Editing a nanobody against a DUF2470 domain-containing protein

The target is a DUF2470 domain-containing protein from a Candidatus Kaiserbacteria bacterium: MEKAVLYKVKPGQWNTWKEWCTEINTTLREEAILTLEEEQVLHELALGFSLGDDQYVIGFMQGECLPANTAHEINQKHRNMREQCLEKIDYAETLYNIQR

The starting binder is a 121-residue nanobody: QVQLVETGGGLVQPGGSLRLSCAASGFDFDESMMGWARQVPGKGLEWVSYIFQSGRIYYQDSVKGRFTISRDNAKSTVYLQMNSLKPEDTAVYYCATYGYDSTTRTPYGSWGQGTQVTVSS

This is the structural model for those sequences.
Amino acid sequence: MEKAVLYKVKPGQWNTWKEWCTEINTTLREEAILTLEEEQVLHELALGFSLGDDQYVIGFMQGECLPANTAHEINQKHRNMREQCLEKIDYAETLYNIQR
Amino acid sequence: QVQLVETGGGLVQPGGSLRLSCAASGFDFDESMMGWARQVPGKGLEWVSYIFQSGRIYYQDSVKGRFTISRDNAKSTVYLQMNSLKPEDTAVYYCATYGYDSTTRTPYGSWGQGTQVTVSS
């Protein structure tokens, strides 16, 4: 199954959020992959875009998407960064899903 | 083409100092994270220090208080001042970058070819 969430970036938090994403993709990448295995997430990504002066994020996950283990520091930091930087807007509806 | 060229490595006695430099070209240096990783003999690659475009800095615990990272955006250069060097700091040190390309809207990363630091009596 897949889940997608739309977020609006809180004022002044776009660079803070991107720096966190950089850490996920670089210095924390191996730890992040281990948490995905534990949560049975096959694919996770975050997409960003701007509309006018505002920034938005789409968070996407595919797999069983089991709950994150909150004992892991990376999961605690990820939640704290989402709460600091992002405002959840809505869940996306799946319109089609084709995989090769 | 992204290029990262490290200089400043060499042989130094324990307690000594070295300053590494990394000259960067081919990307938007001001909008990129810059950092240093090292390959210790017989071990994997590990992050030593990195500095974001915002000025936020990370240091590995083993180097805190001894190493200082800095960047000069006018010269597109990142530095690592290494003081109180220990034999366990012996490694190949790599300059690294990570950024977001606004034209392609994709992330990019690259590594330099490395500079040897040897701390030995």
């Amino acid at each position: 199954m897949e889940k997608a969430v739309l977020y609006k970036v809180k004022p002044g938090q776009w660079n803070t959020w991107k720096e966190w994403c950089t850490e996920i993709n670089t210095t924390l990448r191996e730890e992040a992959i281990l948490t995905l295995e534990e949560e049975q997430v096959l694919h996770e990504l975050a997409l960003g875009f701007s509309l006018g002066d505002d920034q938005y994020v789409i968070g996407f996950m595919q797999g069983e998407c089991l709950p994150a283990n909150t004992a892991h520091e990376i999961n605690q930091k990820h939640r704290n960064m989402r709460e600091q930087c992002l405002e959840k807007i809505d869940y996306a509806e799946t319109l089609y899903n084709i995989q090769r | 083409q992204v290029q990262l060229v490290e200089t400043g490595g060499g042989l130094v006695q324990p307690g000594g100092s070295l300053r590494l430099s990394c000259a960067a070209s081919g990307f938007d240096f001001d909008e990129s994270m810059m950092g240093w990783a090292r390959q210790v003999p017989g071990k994997g690659l590990e992050w030593v220090s990195y500095i974001f475009q915002s000025g936020r800095i990370y240091y590995q615990d083993s180097v805190k208080g001894r190493f200082t990272i800095s960047r000069d955006n006018a010269k597109s250069t990142v530095y690592l001042q290494m003081n109180s060097l220990k034999p366990e700091d012996t490694a190949v040190y790599y300059c690294a970058t990570y950024g977001y390309d606004s034209t392609t809207r994709t992330p990019y990363g690259s590594w330099g070819q490395g500079t040897q630091v040897t701390v030995s009596s």

The site is a helical stretch of the target bearing K18, E19, C21, T22, E23 and N25, followed by T26 and T27 in a loop. The starting binder meets it with CDR2 and CDR3, while its M33 in CDR1 rests on target T22 and its framework W47 on target T27. Numbering is sequential along each chain, with no antibody scheme applied, and all edits are to the binder. Every structure and binding outcome here comes from computation rather than experiment.

1. The first edit is Y to T at position 50 in CDR2, where the tyrosine packs against and hydrogen-bonds to target E23 and T27. Modelling suggests poorer binding, and the starting design remains the current lead. The variant has no reliable placement on the target, so we cannot tell which contacts matter to the result.

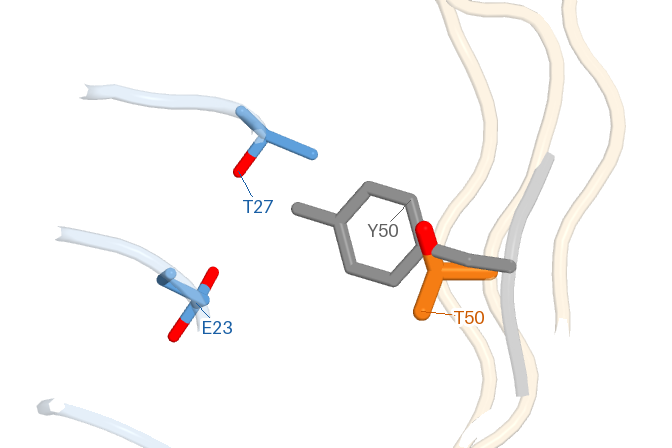
Y to T at position 50, overlaid on the earlier pose near target E23 and T27, with the old side chain gray, the new one orange and target residues blue. Each close-up shows one of several predicted models, with close polar atoms joined by dashes; the text follows the consensus of the predictions, so the two can differ.

2. Q to L at position 53 replaces a CDR2 glutamine that only grazes target E19. This is predicted to make the nanobody bind worse, and it is dropped. No convincing pose emerges. A greasy side chain may be a poor neighbor for the glutamate, though so faint an original contact explains little.

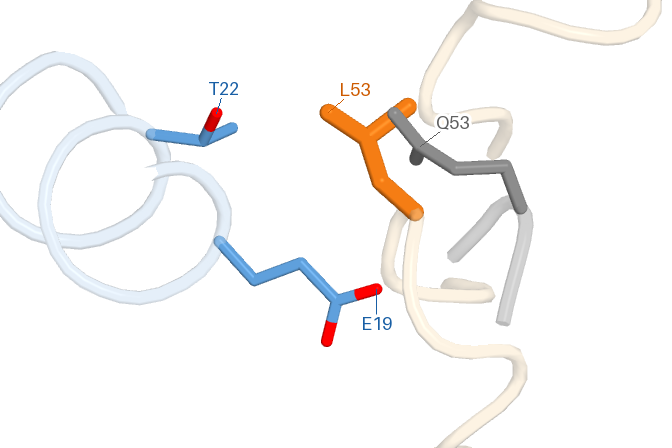
Q to L at position 53, overlaid on the earlier pose near target E19 and T22.

3. G to L at position 109 adds a side chain at a CDR3 position with no consistent target contact. The edit strengthens predicted binding, and this variant becomes the current lead. The leucine makes no consistent contact either, so the interface does not explain the gain; it may help shape the loop.

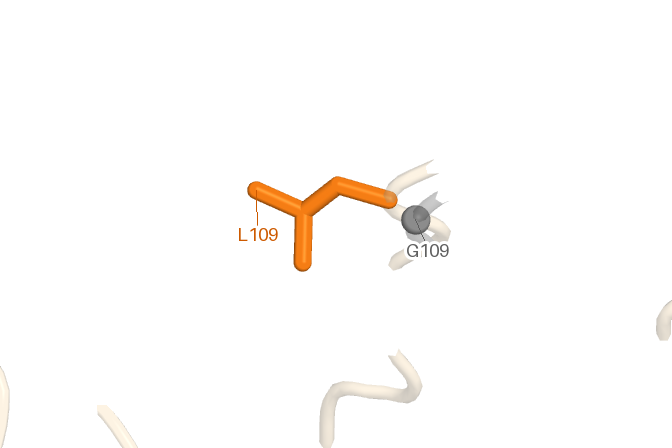
G to L at position 109, with no target residue close enough to draw.

4. S to T at position 102 adds a methyl group to another CDR3 residue that stays clear of the target. In this variant the modelled interaction is essentially preserved, and the lead keeps its serine. The threonine also stays clear, which probably accounts for the indifference.

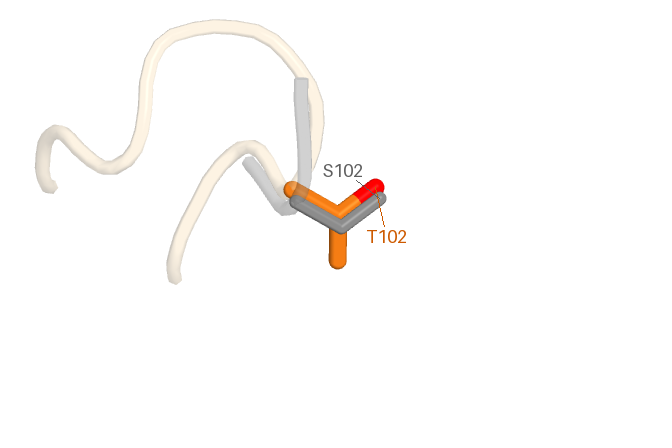
S to T at position 102, with no target residue near enough to show.

5. F to Y at position 52 puts a hydroxyl on the CDR2 ring that lies against target E19, T22 and E23. Predicted binding is much weaker than for the current lead, so F52 stays. The complex no longer models with confidence. The ring may sit too snugly against the helix to accept extra bulk, especially a polar group that needs a partner.

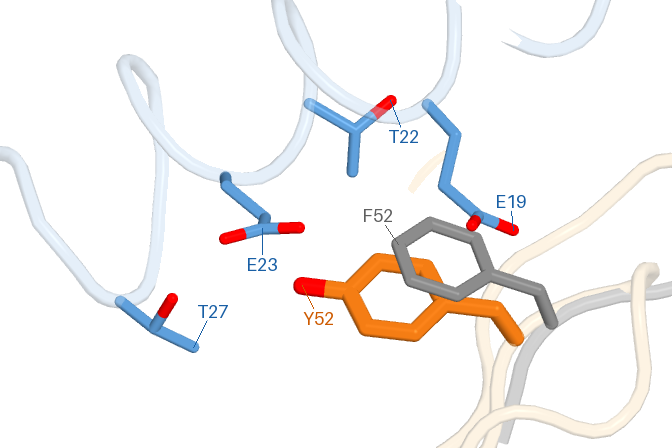
F to Y at position 52, with target E19, T22, E23 and T27.

6. Y to D at position 100 changes a CDR3 tyrosine that engaged target K18 and T22 at the start but only brushes T22 in the current lead. Computed affinity is reduced, and the edit is discarded. The pose becomes uncertain. Aspartate might in principle pair with K18, but it is short and brings negative charge toward an acidic helix, and the lost ring may matter too.

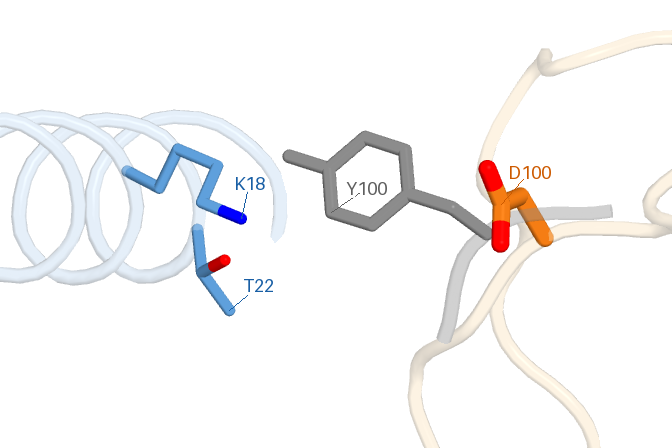
Y to D at position 100, with target K18 and T22.

7. Y to F at position 50 removes the hydroxyl from the tyrosine that packs on and hydrogen-bonds to target E23 and T27. The calculation suggests far poorer binding, and the lead is unchanged. There is no trustworthy pose to inspect. Plausibly, a bulky ring beside these polar residues is tolerated only when it can hydrogen-bond to them.

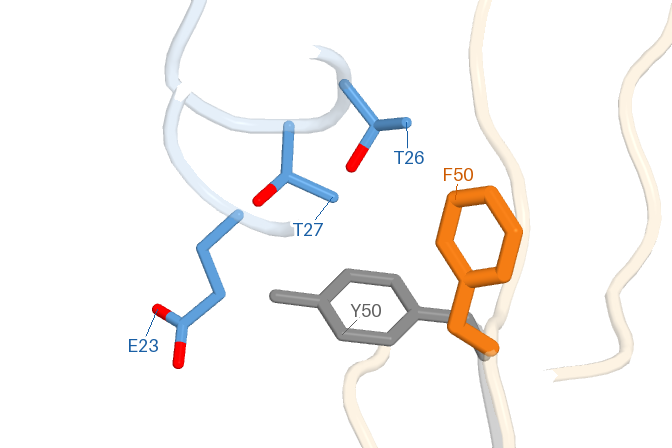
Y to F at position 50, with target E23, T26 and T27.

8. Y to H at position 98 alters the CDR3 residue that covers target T22, N25 and T26 and hydrogen-bonds to N25. The binder is predicted to bind better, and H98 joins L109 in the current lead. Histidine keeps the bond to N25, adds one to T22 and still packs on T22 and T26. Elsewhere, binder M33 and L109 now reach target T26, and binder Y100 lies against target K18. The smaller, polar ring seems to suit this hydroxyl- and amide-rich patch and may let its neighbors settle closer.

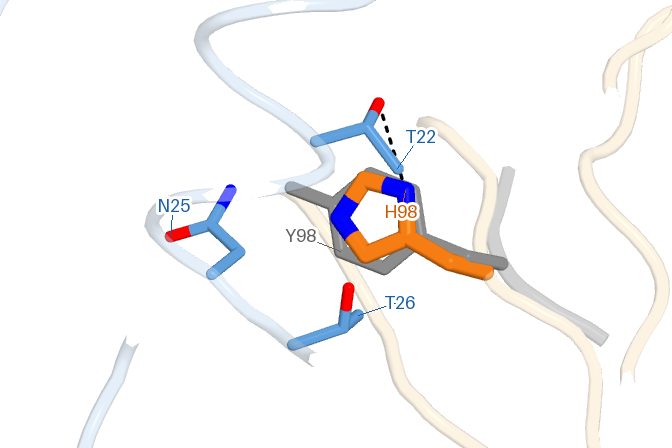
Y to H at position 98, with target T22, N25 and T26.

9. R to Y at position 56 replaces a CDR2 arginine that forms salt bridges with target E19 and E23, although it also sits near the like-charged target K77. The edit sharply weakens predicted binding and is not kept. The variant finds no dependable pose. The likeliest cause is the loss of positive charge facing the glutamates.

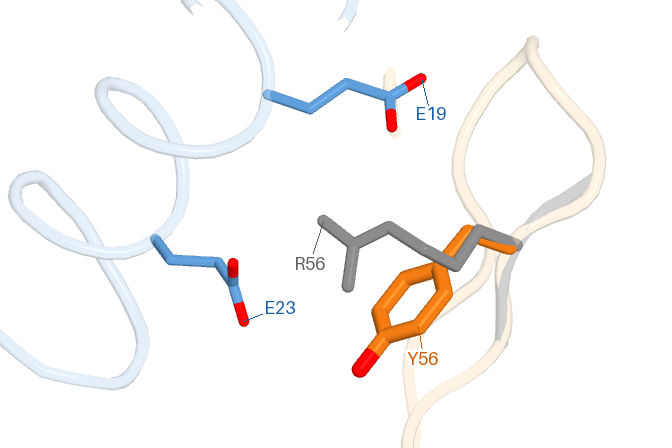
R to Y at position 56, overlaid on the earlier pose near target E19 and E23.

10. F to W at position 52 enlarges the ring that packs on target E19, T22 and E23. The modelled interaction is weakened, and phenylalanine stays. Tryptophan touches the same residues, but the surroundings shift. Binder P107 gains packing on target T22 and N25 and a backbone hydrogen bond to N25, while binder M33 loses target T22 and T26, and binder W47 loses T26. As with tyrosine, the extra bulk appears to disturb a close fit.

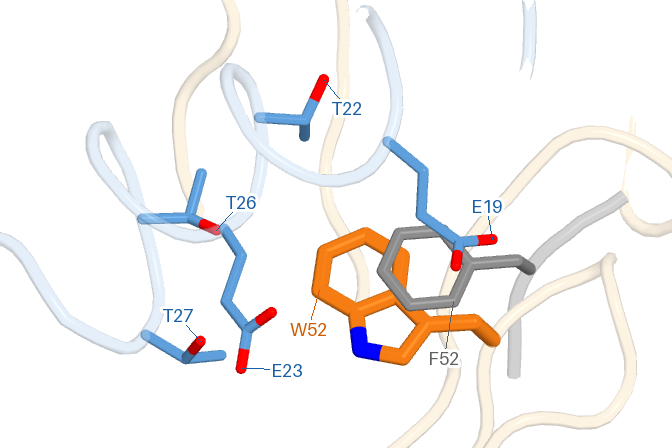
F to W at position 52, with target E19, T22, E23, T26 and T27.

11. Y to R at position 100 replaces the ring that now packs against target K18. Relative to the current lead, predicted binding is poorer, so the tyrosine is retained. Arginine makes only glancing contact with K18 and T22, and binder H98 loses its hydrogen bond to T22. With either charge faring worse here, a neutral ring lying along the lysine seems the better match.

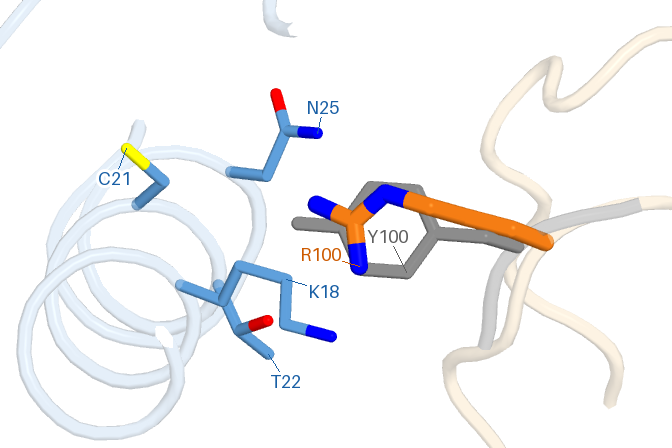
Y to R at position 100, with target K18, C21, T22 and N25.

12. L to V at position 109 shortens a side chain that currently packs on target T26. Expected affinity falls steeply, and leucine stays. Valine scarcely reaches T26, and binder Y100 loses its packing on target K18. This position may need enough bulk to support CDR3 as a whole, which would also fit leucine's earlier advantage over glycine.

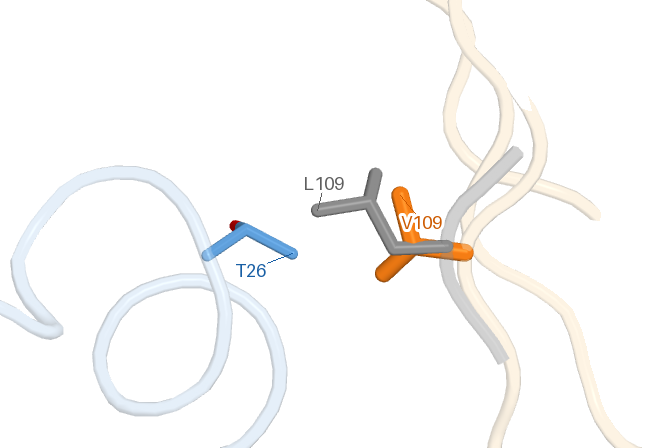
L to V at position 109, with target T26.

13. L to I at position 109 rearranges the branching of that same side chain against target T26. Modelling suggests about the same binding, and the lead keeps leucine. Isoleucine still packs on T26. Since it branches like valine but is as large as leucine, size probably counts for more than branching.

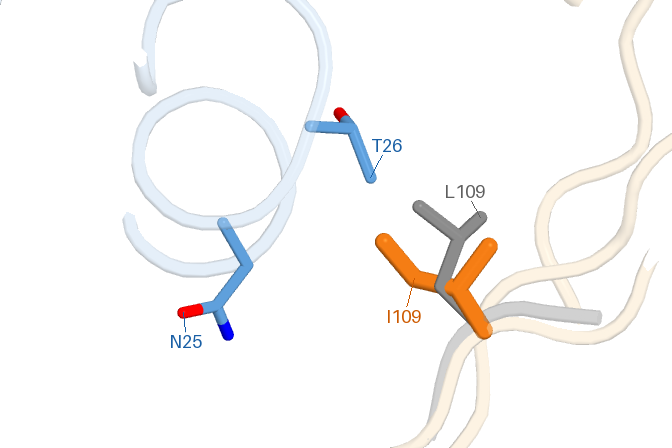
L to I at position 109, with target N25 and T26.

14. Y to G at position 50 deletes the side chain that hydrogen-bonds to target E23 and T27 and packs on T27. This is predicted to make the nanobody bind far better, and the variant becomes the current lead. Glycine itself has no lasting contact. Instead, binder Y58 packs on target T27, the backbone of binder Q53 hydrogen-bonds to target E19, and binder Y100 bonds to the backbone of target K18. Binder H98 loses its bond to T22, and L109 leaves T26. Emptying the position may let CDR2 settle against the target in a way that neither a ring nor a branched threonine allows, though threonine and phenylalanine were tried in earlier leads.

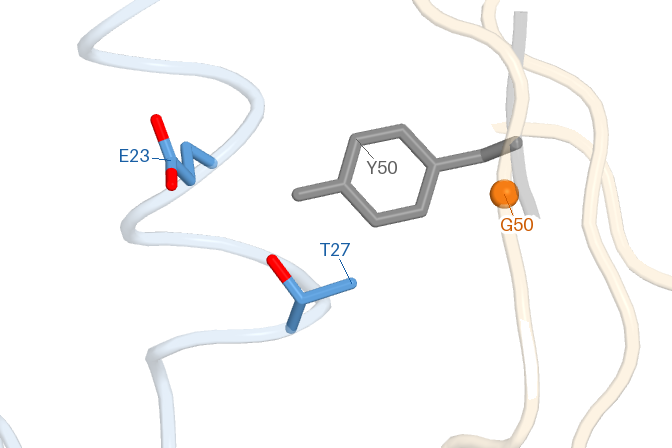
Y to G at position 50, with target E23 and T27.

15. Y to F at position 58 takes the hydroxyl off the CDR2 ring now resting on target T27. The edit leaves predicted binding roughly as it is, and Y58 remains. Phenylalanine packs on T27 too, suggesting that the ring does the work.

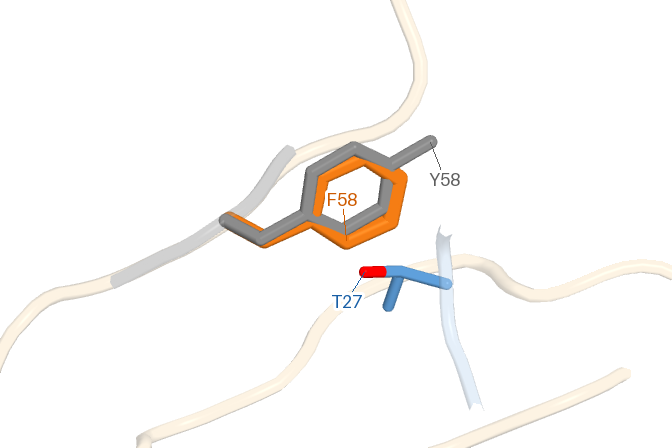
Y to F at position 58, with target T27.

16. R to K at position 56 changes the basic group that pairs with target E19 and E23. The computed interaction is largely preserved, and the lead keeps arginine. Lysine holds the salt bridge to E23 but not to E19. Set beside the tyrosine variant, this suggests that positive charge matters more than bridging both glutamates.

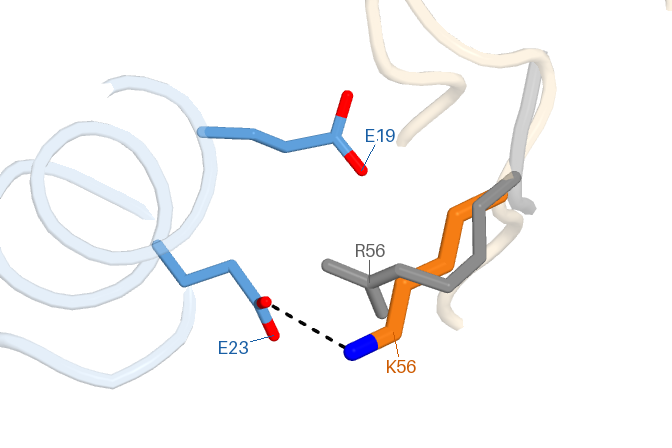
R to K at position 56, with target E19 and E23.

The best design overall is variant 14, which carries G to L at position 109, Y to H at position 98 and Y to G at position 50. It is predicted to bind far better than the starting nanobody, with a confidently modelled interface.

Its sequence is: QVQLVETGGGLVQPGGSLRLSCAASGFDFDESMMGWARQVPGKGLEWVSGIFQSGRIYYQDSVKGRFTISRDNAKSTVYLQMNSLKPEDTAVYYCATHGYDSTTRTPYLSWGQGTQVTVSS

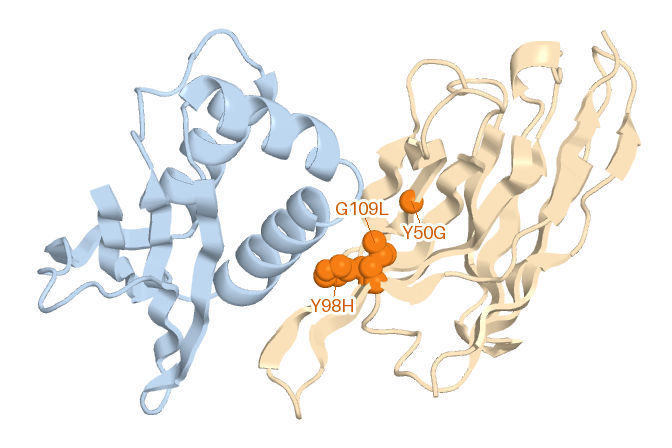
The final complex, with the target pale blue, the binder pale orange and the side chains that differ from the start shown as orange spheres.

For the target's acidic pair, E19 and E23, the predictions favor a positive charge at binder position 56, either arginine or lysine. Beside it they favor phenylalanine at 52, lying across target E19, T22 and E23, with binder Q53 and S54 supplying hydrogen bonds to E19. In CDR3, they favor a compact polar ring, histidine, at 98 against target T22, N25 and T26, and tyrosine at 100 against target K18 and T22. The target's T26 and T27 are covered by binder M33, W47 and an aromatic ring at 58.

Two favored choices make no steady target contact in the final model: glycine at 50, which probably makes room, and a leucine-sized hydrophobe at 109, which probably supports CDR3. The predictions argue against threonine or phenylalanine at 50, a larger ring at 52, leucine at 53, losing the charge at 56, a charged residue at 100, and shrinking 109 to valine.